Minibinder variants against a bacterial DUF433 domain-containing protein

The target is a bacterial DUF433 domain-containing protein: MTSALQKAEVLLQEMSIGEKAQLAKWLTDDLSYRLPGVEKTTGVCGGSACIVRTRIPVWLLVEALHSGASEAQLLLSYPSLRAEDLTNAWAYYRANKVEIDGEIVENESIEV

The starting binder is: MSEDLKKEMEKKAEDFVKSLMEGFAKMLADQVQEVLDNLSNKAAFQKLLTLIMKMAKDKKAAIPLLSLLLSMDDEDFKEGLRILKEFIEKKMQ

Co-folded model of the target and the binder:
Amino acid sequence: MTSALQKAEVLLQEMSIGEKAQLAKWLTDDLSYRLPGVEKTTGVCGGSACIVRTRIPVWLLVEALHSGASEAQLLLSYPSLRAEDLTNAWAYYRANKVEIDGEIVENESIEV
Amino acid sequence: MSEDLKKEMEKKAEDFVKSLMEGFAKMLADQVQEVLDNLSNKAAFQKLLTLIMKMAKDKKAAIPLLSLLLSMDDEDFKEGLRILKEFIEKKMQ
């Protein structure tokens, strides 16, 4: 239960119409990052954006694509994926390029 | 874990360990354990996936292993990691 919502209710009572409009925009923007077919779950996959139903991270698929894998090869390599999952992964990447590129760069720095 | 899935996981682990680059078995086993110790640790999980891909002599052995593991639910995933660690440790002997 929900001291965050109780605090928000108090703040809303004090906010101007303009401040409420800005808050609505922030909430809409925040919620819009949740594109279909991809989910971030804290406490399960460590919060990485993954294809729903799987633990396959979007960054893993993007890295494979950048390394020359075709979509057909990805679907053969990961039988749990459907073609629509790849469409959703690419849409997520286009909307969240900094996040995904950052994860790829971070992983490439791991010394082997 | 079903017996069919367990056999499939053991096969994938065996094939992967045969392709594992020399000298990396302990590092990989330790990383598997780090993920088992905290499944919510994003950095540990990402590092494990990266190491599996980088430490295989042939990615053809790594990708089937990852594909199977990443399709599992939480309990099967944990058991799959335990199986993988067991096969890695056999190579260390």

All structures and outcomes here come from computed predictions, not from measurements.

M72L: predicted binding holds about steady versus the starting design. This binder loop residue hydrogen-bonds to target Arg55 through its backbone, which probably explains why leucine serves as well as methionine. Binder Gln46 also gains a hydrogen bond to target Asn107, but the mutation is not kept.

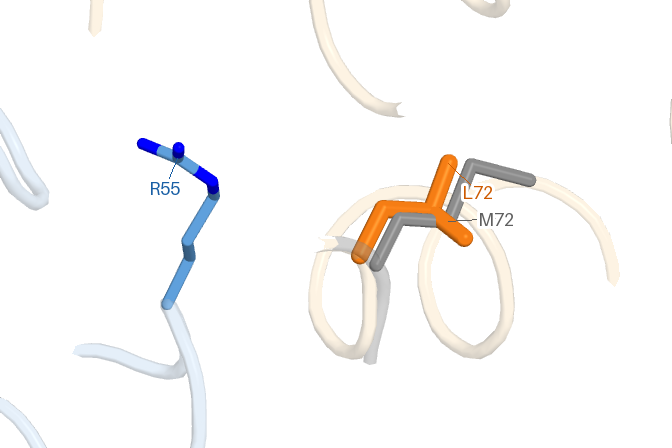
M72L beside target Arg55, with the old side chain gray, the new one orange and the target residue blue. Here and below, any dashes link polar atoms that lie close in one sampled model; the text follows the consensus of the predictions, so the two can differ.

The Q46R and F77E mutant should bind far less tightly than the starting design. In binder helix 3, Gln46 hydrogen-bonds to target Ser48 and rests on Trp59, while Phe77 in binder helix 5 lies against target Arg55. The mutant cannot be placed reliably, leaving the share of each mutation unclear, and both are dropped.

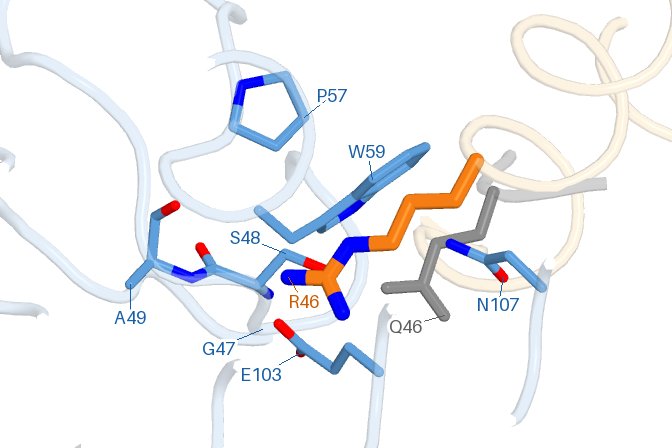
Q46R, overlaid on the earlier pose, near target Ser48, Trp59 and Asn107.

Owing to F24T and L70Y, the modelled complex weakens sharply. Phe24 in binder helix 2 touches target Val112, and Leu70 in binder helix 4 sits against target Arg55 and Ile56, with a backbone hydrogen bond to the arginine. Threonine may be too short or tyrosine too bulky, but no dependable structure emerges to tell. Neither is kept.

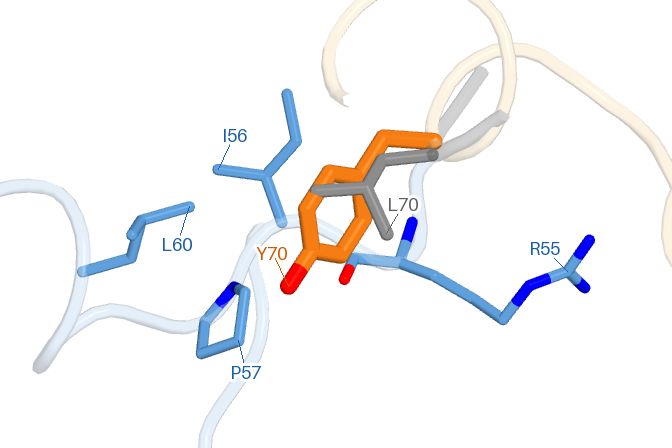
L70Y, overlaid on the earlier pose, near target Arg55, Ile56 and Leu60.

When you put F45Y into the binder, predicted affinity rises greatly. Phe45 in helix 3 only grazes target Cys45, Arg55 and Pro57, whereas tyrosine settles against Cys45 and Pro57 and hydrogen-bonds to the Arg55 backbone. The added hydroxyl probably anchors the ring against these target loops. Binder Leu39 also reaches target Gly43 and binder Gln46 bonds to target Asn107, while binder Lys42 leaves target Ser48. This becomes the best design so far.

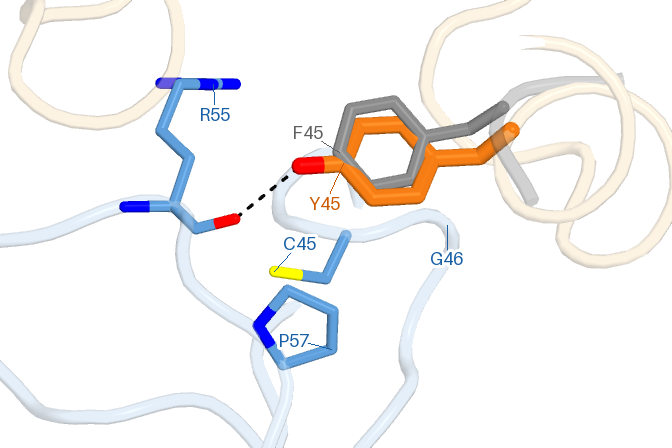
F45Y among target Cys45, Gly46, Arg55 and Pro57.

L70E: predicted binding deteriorates severely versus the best design so far. The mutant has no trustworthy placement on the target. A likely reason is that the binder's leucine covers target Ile56 as well as Arg55, and burying a carboxylate there is costly even beside an arginine. Leucine stays.

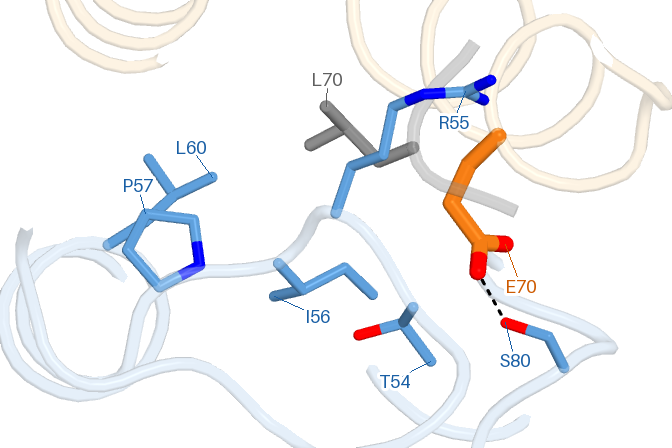
L70E near target Arg55, Ile56, Pro57 and Leu60.

The L66F mutant should bind much less tightly than the best design so far. Leu66 in binder helix 4 only brushes target Tyr78, yet phenylalanine leaves the binding geometry uncertain. That light contact does not explain the loss, though the ring may crowd its surroundings. The mutation is discarded.

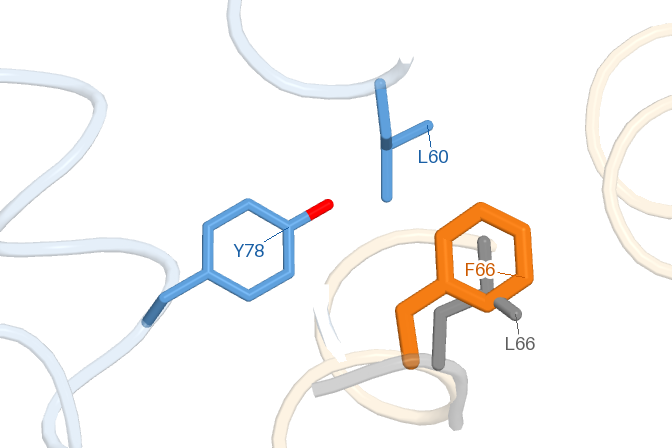
L66F near target Leu60 and Tyr78.

With N41V and S67V, the complex is predicted to weaken greatly. Binder loop residue Asn41 skims target Gly46, while Ser67 in binder helix 4 hydrogen-bonds to the target Ser77 backbone and touches Tyr78. Valine lacks the hydroxyl for that bond, but with paired mutations and no reliable model, the cause remains open. Neither is retained.

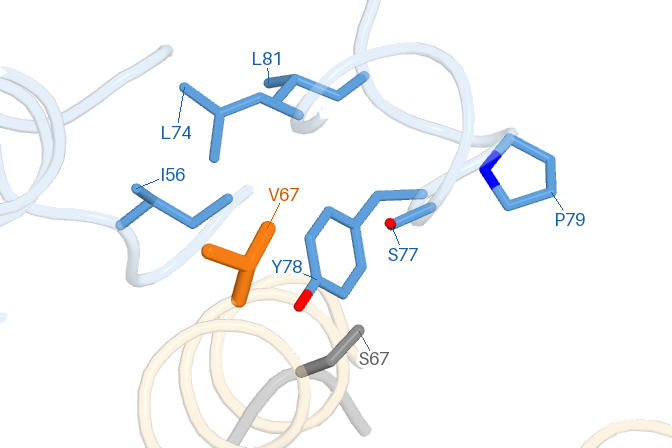
S67V near target Ser77, Tyr78 and Pro79.

When you put L39E and Q46Y into the binder, expected affinity falls steeply. Beforehand, binder loop residue Leu39 touches target Gly43, and binder Gln46 lies against target Trp59 and Glu103 while hydrogen-bonding to Glu106 and Asn107. A large ring may not fit that partly polar site, although the new charge could also contribute. The mutant finds no convincing placement and is set aside.

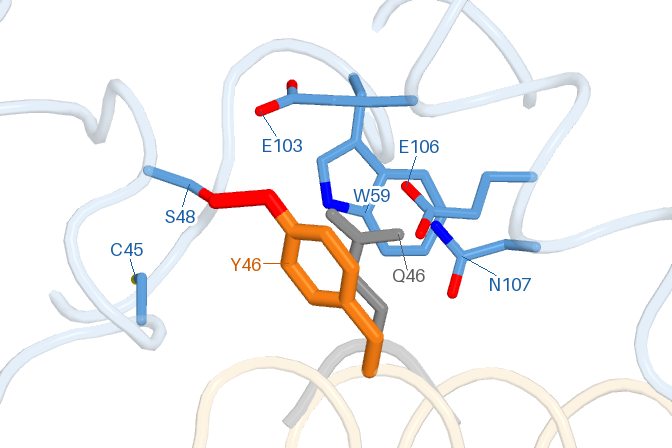
Q46Y among target Trp59, Glu103, Glu106 and Asn107.

K47L with K54E: computed binding is far poorer than for the best design so far. In binder helix 3, Lys47 leans on target Ile110, and Lys54 hydrogen-bonds to that residue's backbone and touches target Val112. Glutamate cannot donate such a bond and may be repelled by the target's acidic tail. The mutant's geometry is too uncertain to confirm this, and both lysines stay.

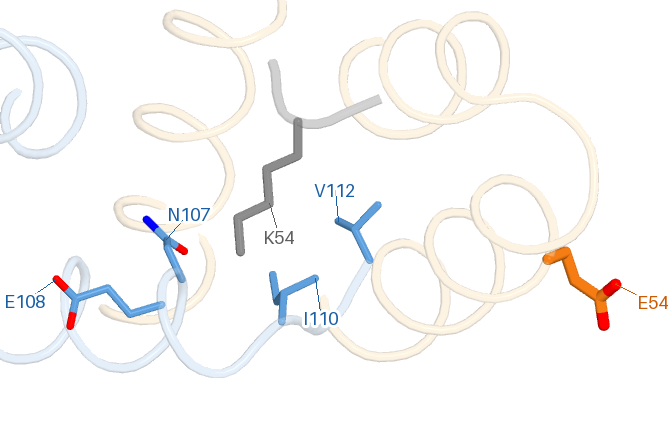
K54E, overlaid on the earlier pose, near target Glu108, Ile110 and Val112.

The L51W mutant should bind less tightly than the best design so far. Leucine and tryptophan at this helix 3 position both meet target Ile110, so the contacts do not explain the decline. The larger side chain finds no new partner and is not kept.

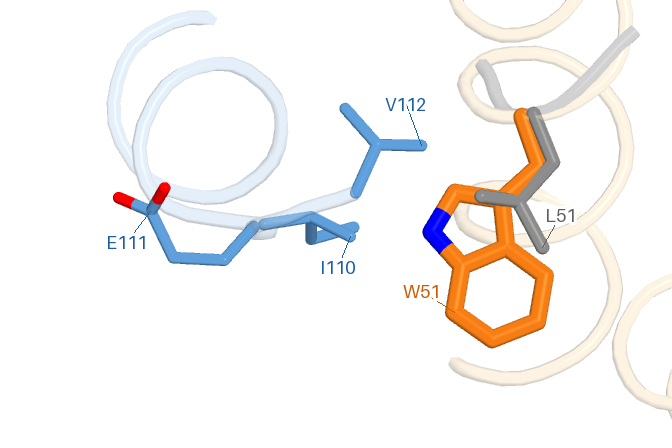
L51W beside target Ile110, Glu111 and Val112.

Owing to F24K and D74S, the modelled complex strengthens. Binder Lys24 preserves the contact with target Val112 and adds a hydrogen bond to its backbone, plausibly because lysine offers both a hydrocarbon stem and a donor at its tip. In binder helix 5, Ser74 replaces the aspartate's salt bridge to target Arg55 with a hydrogen bond. Binder Gln46 also gains a bond to target Ser48, and binder Lys54 to the target Glu108 backbone. Neither mutation can be credited alone, and both enter the best design so far.

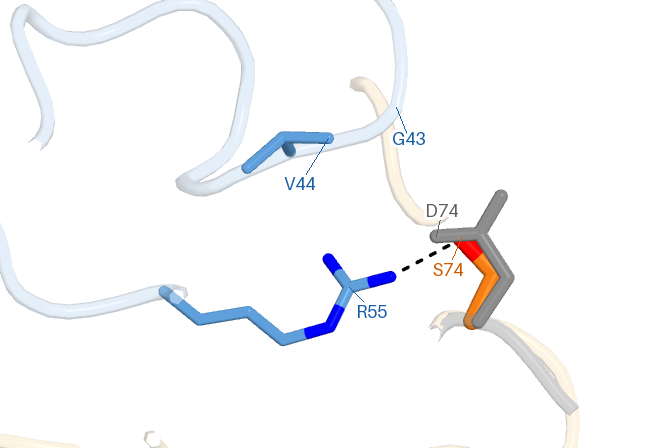
D74S near target Gly43, Val44 and Arg55.

When you put Q46N and S74T into the binder, predicted affinity rises. The shorter Asn46 gives up glutamine's contacts with target Ser48, Glu103 and Asn107, but stays against Trp59 and now hydrogen-bonds to it. Binder Thr74 keeps the bond to target Arg55, while binder Lys42 loses its salt bridge to target Glu103 and returns to Ser48. A better fit at the tryptophan could account for the gain, but so could the threonine. Both are carried forward.

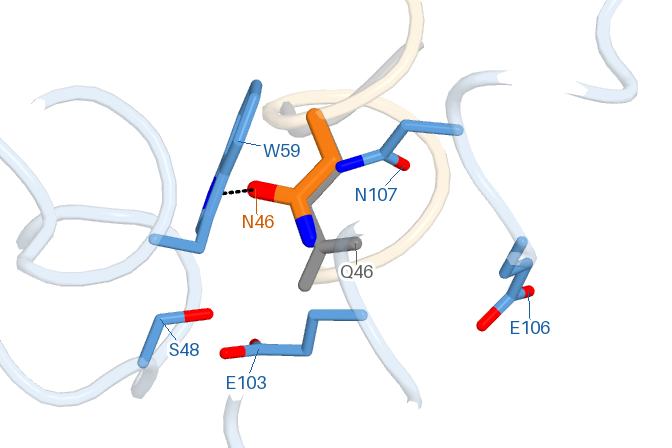
Q46N among target Ser48, Trp59, Glu103 and Asn107.

N46L with M72Q: predicted binding deteriorates sharply versus the best design so far, with no dependable arrangement of the complex. Leucine cannot reproduce the hydrogen bond from binder Asn46 to target Trp59. That seems the likelier cause, since binder Met72 bonds to target Arg55 through its backbone, but glutamine there is not tested alone. Both are dropped.

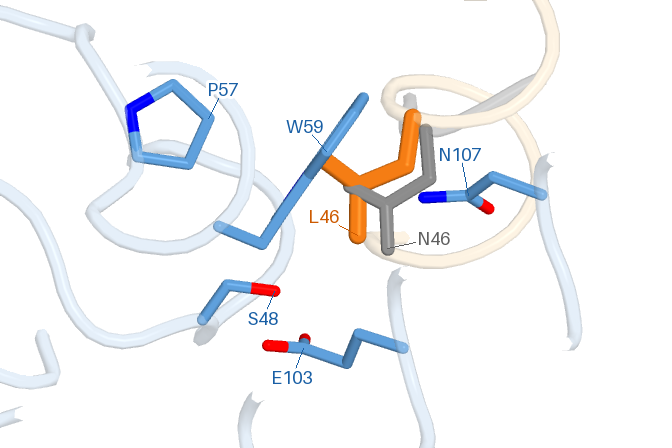
N46L, overlaid on the earlier pose, near target Ser48, Pro57 and Trp59.

The Y45F and T50S mutant should bind far less tightly than the best design so far. Binder Phe45 still meets target Cys45 and Pro57 but loses the hydrogen bond to the Arg55 backbone. Also in binder helix 3, Ser50 trades threonine's contact with target Ile110 for a hydrogen bond to Asn107, whose backbone now bonds to binder Lys54. The earlier F45Y result points to the missing hydroxyl, though lost packing may add to the cost. Neither mutation is kept.

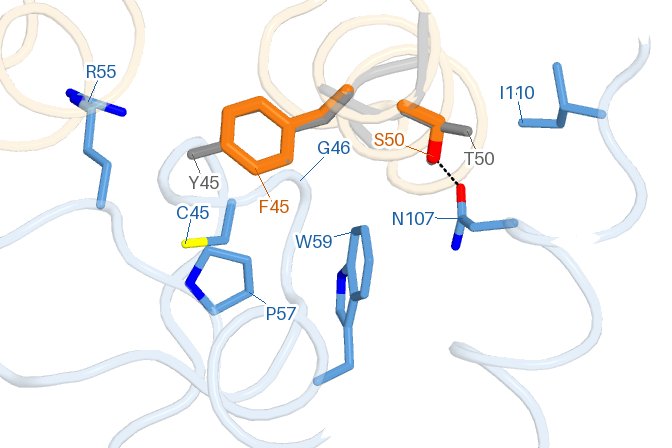
Y45F and T50S with target Cys45, Arg55, Pro57, Asn107 and Ile110.

Owing to S67W, the computed complex weakens greatly. Tryptophan lies against target Tyr78 and Pro79, and binder Ser71 gains a hydrogen bond to target Ser80, but the bond to the target Ser77 backbone disappears. Together with the valine mutant, this suggests that a small hydrogen-bonding side chain suits the site better than extra nonpolar surface. Serine stays.

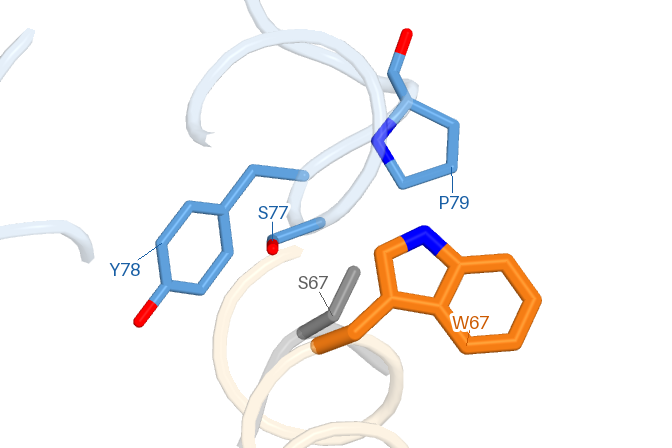
S67W beside target Ser77, Tyr78 and Pro79.

When you put L70I into the binder, predicted affinity falls steeply. Isoleucine preserves leucine's contacts with target Arg55 and Ile56 and even reaches Tyr78. However, binder Ser67 loses touch with that tyrosine, and binder Lys54 loses its bond to the target Glu108 backbone. These shifts hardly explain so large a drop, though branching close to the backbone may strain helix 4. Leucine is retained.

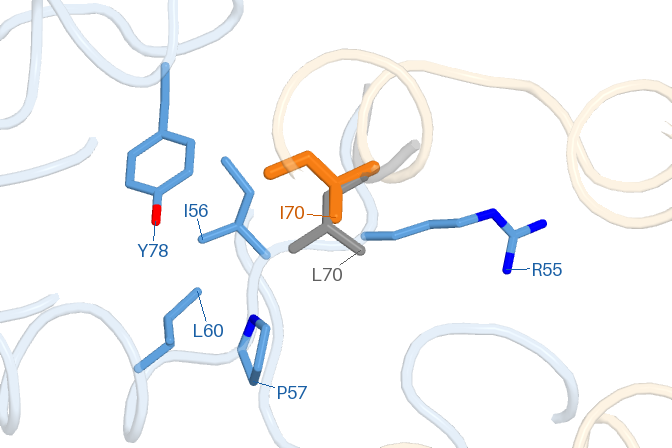
L70I among target Arg55, Ile56, Leu60 and Tyr78.

The best design overall carries F24K, F45Y, Q46N and D74T, has a confidently modelled interface and is predicted to bind far better than the start: MSEDLKKEMEKKAEDFVKSLMEGKAKMLADQVQEVLDNLSNKAAYNKLLTLIMKMAKDKKAAIPLLSLLLSMDTEDFKEGLRILKEFIEKKMQ

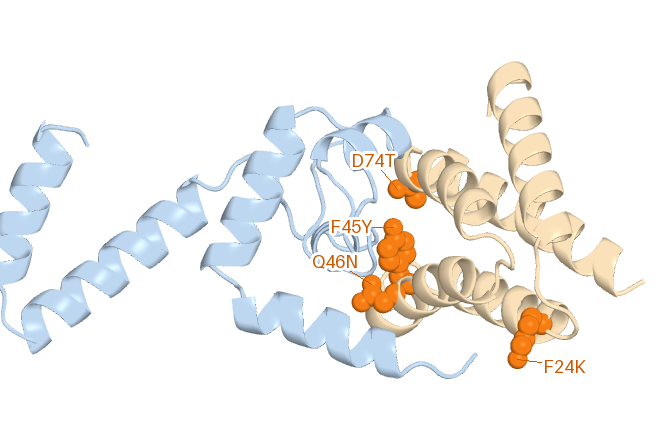
The final complex, with the target pale blue, the binder pale orange and side chains that differ from the start as orange spheres.

The predictions favor a binder that surrounds the target loop from Arg55 to Pro57 and bonds to its backbone. The clearest preferences are binder Tyr45, with its ring and hydroxyl, and binder Leu70, which even isoleucine cannot replace. Binder Met72, Thr74 and Phe77 complete the contacts with target Arg55. Position 72 also accepts leucine, and position 74 does not appear to need a charge.

Around that core, the models favor compact polar side chains: binder Ser67 at the target Ser77 backbone and binder Asn46 at target Trp59. Along the target's tail, they favor binder Lys24 and Lys54 for backbone hydrogen bonds, with binder Lys47 and Thr50 against target Ile110. Apart from Ser67, these preferences rest on paired mutations.

The predictions argue against extra aromatic bulk at binder positions 51, 66 and 67, and against a negative charge or altered branching at 70. Less directly, they disfavor large or nonpolar residues at 46 and an acid at 54. On this target, they tend to reward a close fit with well-placed hydrogen bonds over a larger side chain.